# Side-chain replacements in a minibinder for a GCN5 family acetyltransferase

Target, a GCN5 family N-acetyltransferase from Methylobacterium indicum: MMTGFHLPLPDGDDRRPDPPDGDRLARLRFISAQARERYRSVPGLAGVADSPPLTEARFAACRVQVAVDDASGEIVGFAATRLLDGLLFLDNISVEAGASGRGIGTALLDRVRAWAARLNAPAITLTTFREPAWNGPWFRRHGFRPMPLDRIGPGLRAVMDR

Starting binder, 79 residues: MTEEDEEFYKKKGHNVFFFLPPKSKEQILEFLEKQIDELIKKIEEDDDDDEEKEELIESLEWNKKLYERVLNGSFYLKF

The predicted pose of the binder on its target:
């Protein structure tokens, strides 16, 4: 039960998301950038580690669930979602490298699934890189399945083309 | 998922995944109706025939298609 972190409210509200604060935004962008460092050692994807983190505009378009470390009071992970093609798109889910292995990613994903259910969204969607061995299996263990191409809408196709 | 789909994803270097939350058909349709209404409103508020308006119209048509798939049950086929 006690895992050394918590996920503050509001979770599962119908209200539209507010843009993040400046300090909060910088922290979220730092976590996103740090999470990309693991790609530095992946053949063909080392350039991802140097890519800019999620922009202010993308965060402002998202509902953001954070995870906060109980001891430090610092944000140590987040999940950012937005509506896309009539479905709930998980734009990013990231955990600070130093906080990995504590179940934070699972807790964040559980909150995303709870939010989708409360919205009555028909599905949650996401994209991942194929080459890293860790992302696909993790999502499959959490009930995610490969999406048939004829179900992918124009917004998600645009995401894939970036 | 077809072999053509798999080849497409291999070329892109990305996977696309989905999750189907627990749901009531009636509640999902109500959700989609709200999305469709909001898109119609945005299109009506856009005075220009520009790229943004074209994207909204495309999104609206996609959401109507999704609504029909949920209504007739075909959204779930081949998932």
């Amino acid at each position: 039960m006690m895992t050394g972190f918590h996920l503050p409210l509001p979770d599962g509200d119908d209200r539209r998301p507010d843009p993040p604060d400046g300090d909060r935004l910088a922290r979220l962008r730092f976590i996103s950038a740090q999470a990309r460092e693991r790609y530095r050692s992946v053949p063909g994807l080392a350039g991802v580690a140097d890519s800019p983190p999620l922009t202010e505009a993308r965060f402002a378009a998202c509902r953001v669930q954070v995870a906060v470390d109980d001891a430090s009071g610092e944000i140590v992970g987040f999940a950012a979602t937005r509506l896309l093609d009539g479905l709930l798109f998980l734009d990013n889910i990231s955990v600070e490298a130093g906080a990995s292995g504590r179940g934070i990613g699972t807790a964040l994903l559980d909150r995303v699934r709870a939010w989708a259910a409360r919205l009555n969204a028909p599905a949650i969607t996401l994209t991942t890189f194929r080459e890293p061995a860790w992302n696909g299996p993790w999502f499959r263990r959490h009930g995610f399945r490969p999406m048939p191409l004829d179900r992918i809408g124009p917004g998600l196709r645009a995401v894939m083309d970036r | 998922m077809t072999e053509e789909d798999e080849e497409f994803y291999k070329k892109k270097g990305h996977n696309v995944f989905f999750f189907l939350p627990p749901k009531s058909k009636e509640q999902i349709l109500e959700f989609l109706e709200k999305q469709i209404d909001e898109l119609i409103k945005k299109i009506e508020e856009d005075d220009d025939d520009d790229e943004e308006k074209e994207e909204l119209i495309e999104s609206l048509e996609w959401n109507k298609k999704l609504y029909e798939r949920v209504l007739n049950g075909s959204f779930y086929l081949k998932f």

The site is built around an extended stretch of the binder, residues 14–19, whose backbone hydrogen-bonds to target I124–T128 on one side and target R145–M147 on the other. The binder's first helix lies against target L149, I152 and M160, and its second against target L119–P122. Its third helix reaches target D85–L87 and P154, while its tail runs past target R151.

All structures and outcomes here come from computation, with nothing measured in a lab. Each variant is made from, and compared with, the best design so far, called the template.

1. Problem: What does Y9F+S59Q, in the binder's first and third helices, do to the starting design? Solution: Predicted affinity increases, and this variant becomes the template. Without its hydroxyl, F9 gives up a hydrogen bond to the backbone of target M147, but stays against target I152 and M160, a greasy surface that plausibly suits it. S59 had no steady partner, whereas the longer Q59 hydrogen-bonds to both the backbone and side chain of target D85. Either replacement could account for the gain.

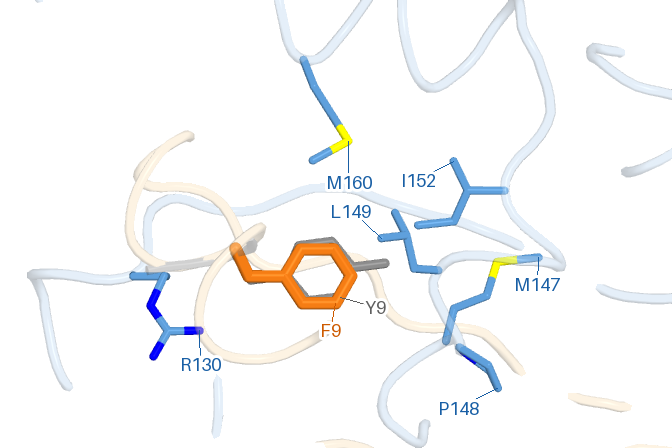
Y9F near target R130, M147, L149, I152 and M160, with the old side chain in gray, the new one in orange and target residues in blue. Throughout, dashed lines are the polar contacts of just the one model drawn; the text goes by what most predictions agree on, which may be fewer bonds.

2. Problem: How does H14F, at the start of the binder's strand, affect the interface? Solution: The replacement is predicted to be tolerated, with no clear gain, so the template stays. H14 rests against target F129, and F14 keeps that contact while also reaching target M160. Elsewhere, binder R69 loses a hydrogen bond to the backbone of target D150. Either ring appears to serve here.

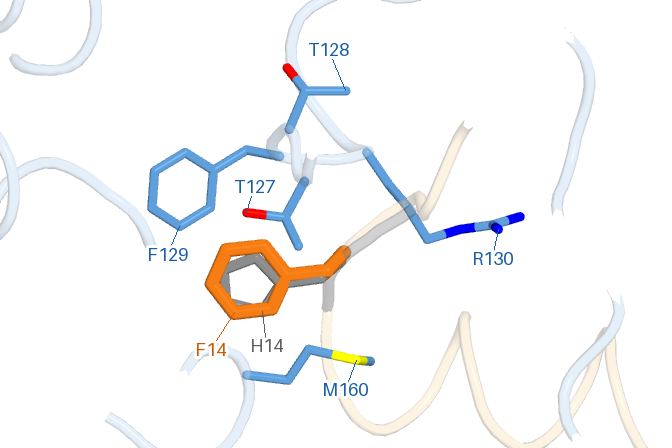
H14F beside target F129 and M160.

3. Problem: What follows from D5F+F18I, in the first helix and the strand? Solution: Predicted affinity is about the same, and the template is kept. F5 still touches target L149 but cannot make the aspartate's hydrogen bond to that residue's backbone. I18 preserves the backbone pairing with target R145, while its side chain trades target R145 and P146 for A123 and T125. Both replacements may be neutral, or their effects may cancel.

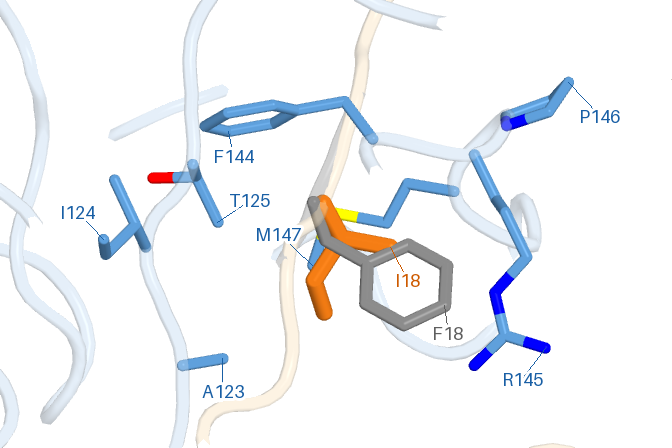
F18I among target A123, T125, R145, P146 and M147.

4. Problem: Does K78N, in the binder's tail, matter? Solution: It is expected to enhance affinity and is carried forward. K78 had no lasting contact, and N78 only grazes target P148, so the effect is probably indirect. Its neighbors regain contacts seen in the starting design: the backbone of binder L77 hydrogen-bonds to target R151, and binder F79 settles against target P148 and R151. Removing a positive charge near that arginine may help the tail lie down.

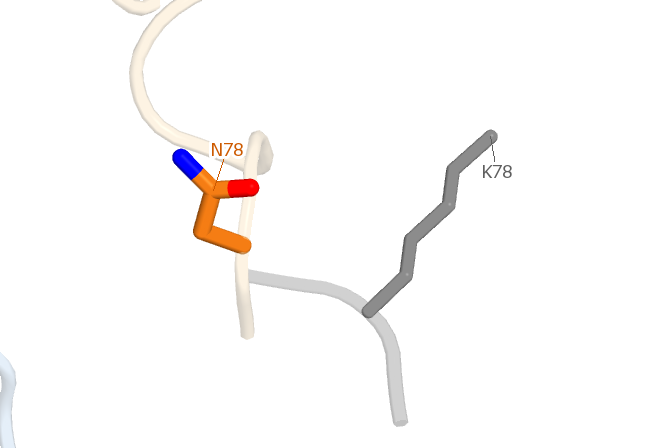
K78N, with the old binder laid onto the new pose and no target residue close enough to be drawn.

5. Problem: What happens with N15L+F31Y, in the strand and the second helix? Solution: By the model, this variant is far less likely to bind, and it is dropped. L15 keeps the backbone pairing with target T128 but loses the asparagine's hydrogen bond to target R130. Y31 remains along target L119–P122 but no longer touches target L83, and binder L32 loses target G86 and P122. The lost hydrogen bond, a hydroxyl in a largely nonpolar spot, or both could be responsible.

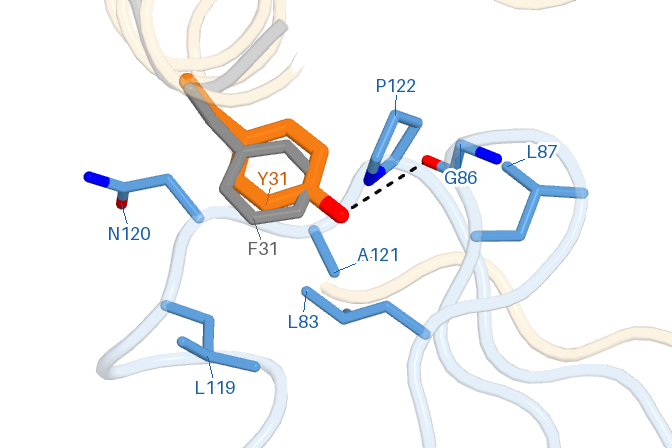
F31Y near target L83 and L119–P122.

6. Problem: How does W62F, in the third helix, compare with the template? Solution: Predicted affinity decreases, so W62 stays. Both rings touch target D85, I152, G153 and P154, and the contacts alone do not explain the loss. The broader tryptophan may cover this surface more fully.

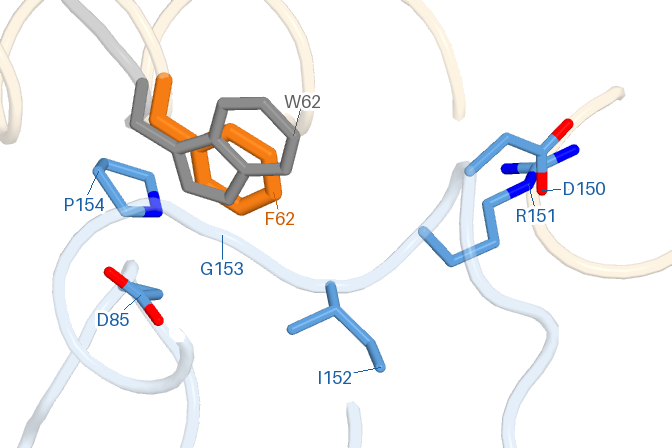
W62F beside target D85, I152, G153 and P154.

7. Problem: What is the effect of F31M in the second helix? Solution: The replacement is predicted to weaken binding and is set aside. M31 holds on to target N120–P122 but loses target L83 and L119, and the binder's tail loses its hydrogen bonds to target R151. Neither tyrosine nor methionine touches target L83, which suggests that phenylalanine fits this spot particularly well.

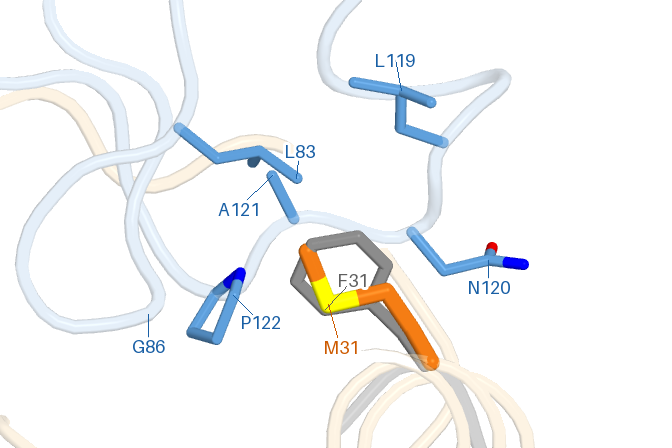
F31M near target L83 and L119–P122.

8. Problem: How does the binder respond to K10S+F19I, in the first helix and the strand? Solution: The pair is predicted to be damaging, leaving the template unchanged. Position 10 only brushes target R130 as either lysine or serine. I19 keeps the backbone pairing with target I124 and the contacts with target G143 and F144, but falls short of target R113. That makes F19I the likelier cause, although this variant does not isolate it.

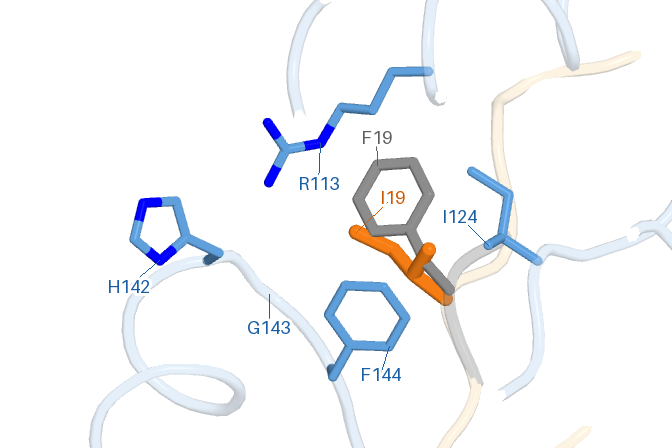
F19I near target R113, I124, G143 and F144.

9. Problem: What does V16F do in the middle of the strand? Solution: It is expected to reduce affinity, and V16 is retained. The ring adds target T127 and L156 to the valine's partners, target M147, I152 and M160. However, the binder's first helix loses ground: D5 and F8 give up a hydrogen bond and a nonpolar contact with target L149, and E6 loses its salt bridge to target R130. The extra bulk may displace that helix.

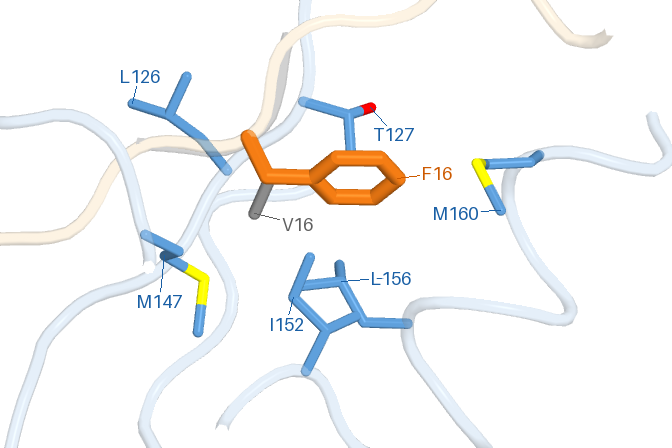
V16F among target T127, M147, I152, L156 and M160.

10. Problem: What does F18I do by itself? Solution: It is predicted to be advantageous and joins the template. As in variant 3, the side chain leaves target R145 and P146 for A123 and T125, keeping target M147 and the backbone pairing. Isoleucine's branched shape favors strands and may fit better here. D5F could have masked this benefit earlier, though that variant also lacked K78N.

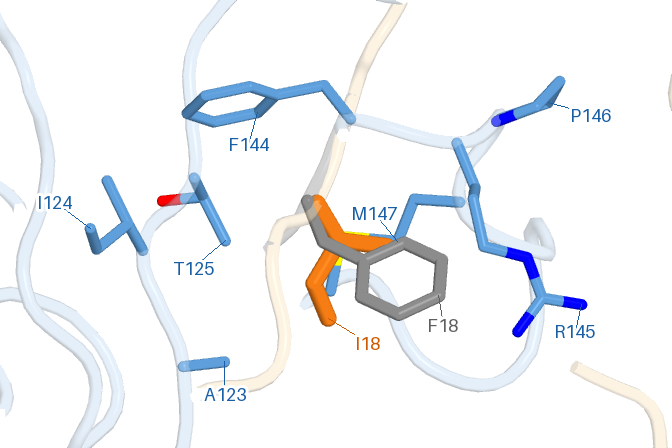
F18I beside target A123, T125, R145, P146 and M147.

11. Problem: How does F75W, near the binder's C-terminus, fare? Solution: Predicted binding is essentially unchanged, so F75 stays. W75 keeps the backbone hydrogen bond to target R151 and adds side-chain contact with target L87 and R151. There seems to be room for a larger ring, but no clear reward for it.

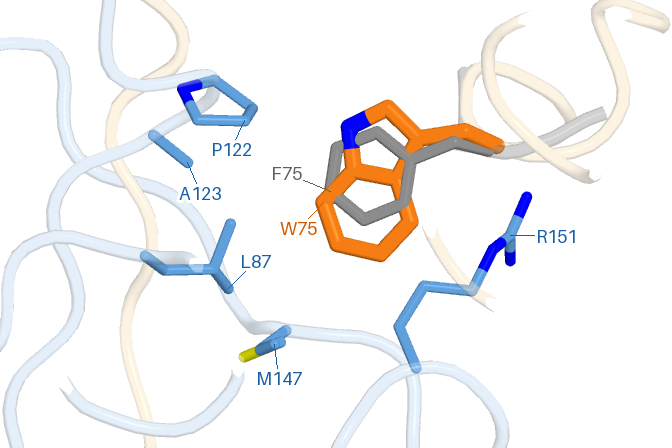
F75W near target L87 and R151.

12. Problem: What comes of F8L+F75Q, near opposite ends of the binder? Solution: The model makes this variant less likely to bind, and it is not kept. F8 lay against target L149 and M160, whereas L8 merely skims target D161. Nearby, binder D5 loses target L149 and binder E6 loses its salt bridge. Q75 has no steady contact, not even the backbone hydrogen bond to target R151. Losing either ring could explain the result.

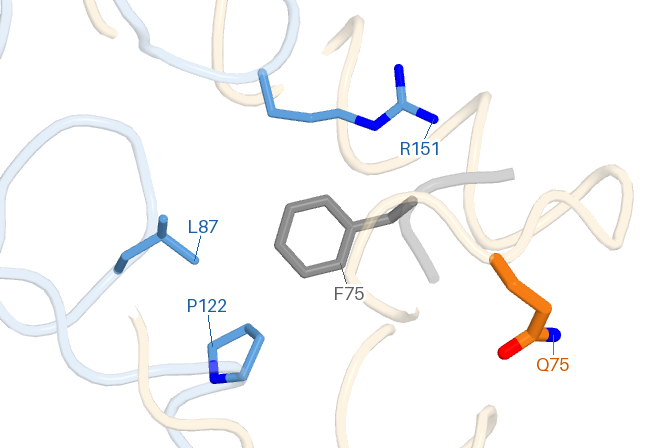
F75Q near target L87, P122 and R151.

13. Problem: What about K23Q+Q59S, which changes the loop after the strand and restores the original serine in the third helix? Solution: The pair is predicted to be tolerated without improving on the template, which stands. Q23 stays against target N120 and moves its hydrogen bond from the backbone of target A117 to that of A121. S59 gives up the hydrogen bonds to target D85. Those bonds may therefore matter little, which would point to Y9F in variant 1, unless K23Q compensates here.

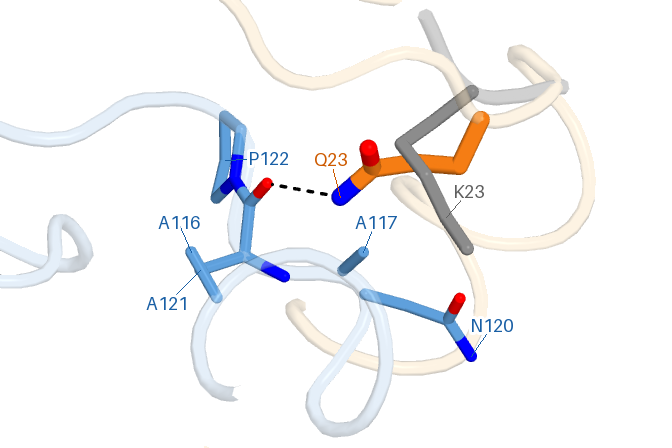
K23Q beside target A117, N120 and A121.

14. Problem: How does F19L, at the end of the strand, affect binding? Solution: Predicted affinity falls, and F19 remains. L19 touches the same target residues, R113, I124, G143 and F144, and keeps the backbone pairing, so no missing partner explains the drop. Taken with variant 8, this suggests that the site prefers a flat aromatic ring to a branched aliphatic side chain.

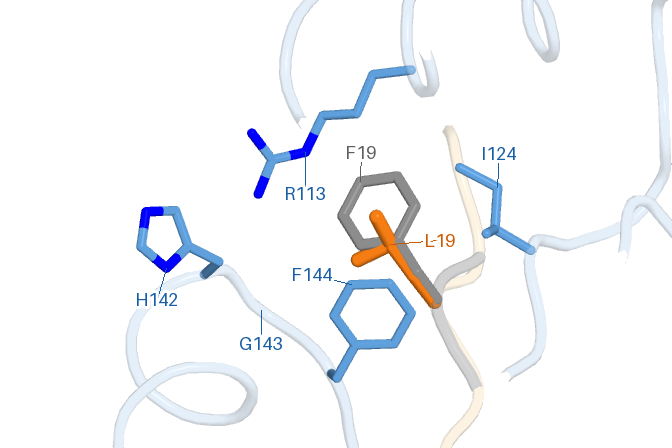
F19L near target R113, I124, G143 and F144.

15. Problem: What is the result of F8W+L66S, in the first and third helices? Solution: Together they are predicted to weaken binding, so the template holds. W8 still touches target L149 and M160, though binder D5 loses its hydrogen bond to the backbone of target L149. The small, polar S66 abandons target G86 and L87, and binder L32 loses target G86 and P122. Lost nonpolar contact at position 66 is a plausible cause, but W8 may contribute.

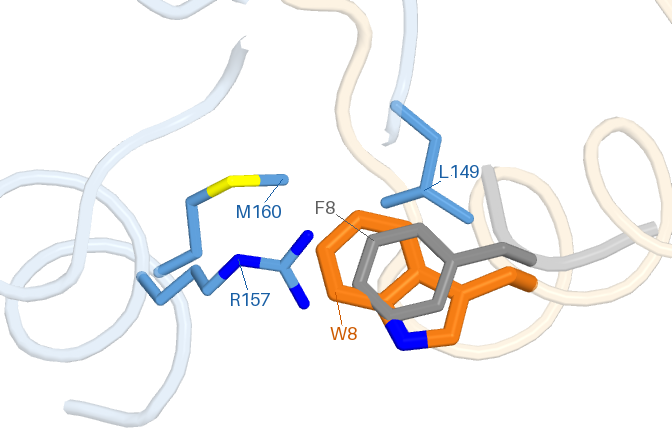
F8W near target L149, R157 and M160.

The best design overall is variant 10, which carries Y9F+F18I+S59Q+K78N and is predicted to bind far better than the start.

Final binder: MTEEDEEFFKKKGHNVFIFLPPKSKEQILEFLEKQIDELIKKIEEDDDDDEEKEELIEQLEWNKKLYERVLNGSFYLNF

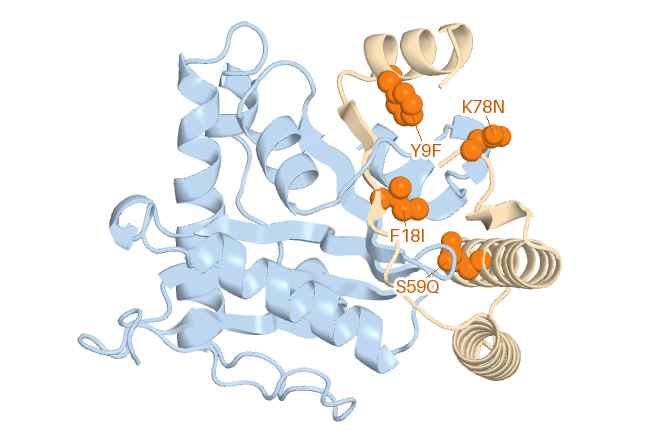
The whole final complex, with the target in pale blue, the binder in pale orange and the side chains that differ from the start as orange spheres.

What does this target want from a binder? The predictions favor a strand at binder positions 14–19, paired with the target's backbone on both sides. Along it, they favor a compact valine at 16, isoleucine at 18 against target A123, T125 and M147, and phenylalanine at 19 beside target R113 and F144. Binder F17, which touches target L126 and F144, was never varied.

Around the strand, the predictions favor binder F31 against target L83 and L119–P122, W62 over target I152–P154, and asparagine over lysine at 78, with the tail lying along target R151. Binder F8, F9, N15 and L66 are sensible to keep, although each was changed only in a pair. Positions 14 and 75 each accept a different ring, and 23 and 59 appear flexible.

The predictions argue against extra bulk at 16, aliphatic replacements at 19 or 31, a smaller ring at 62, and above all the combination N15L+F31Y. Touching more of the target is not enough on its own, as the larger rings at 14, 16 and 75 all do so without a predicted gain.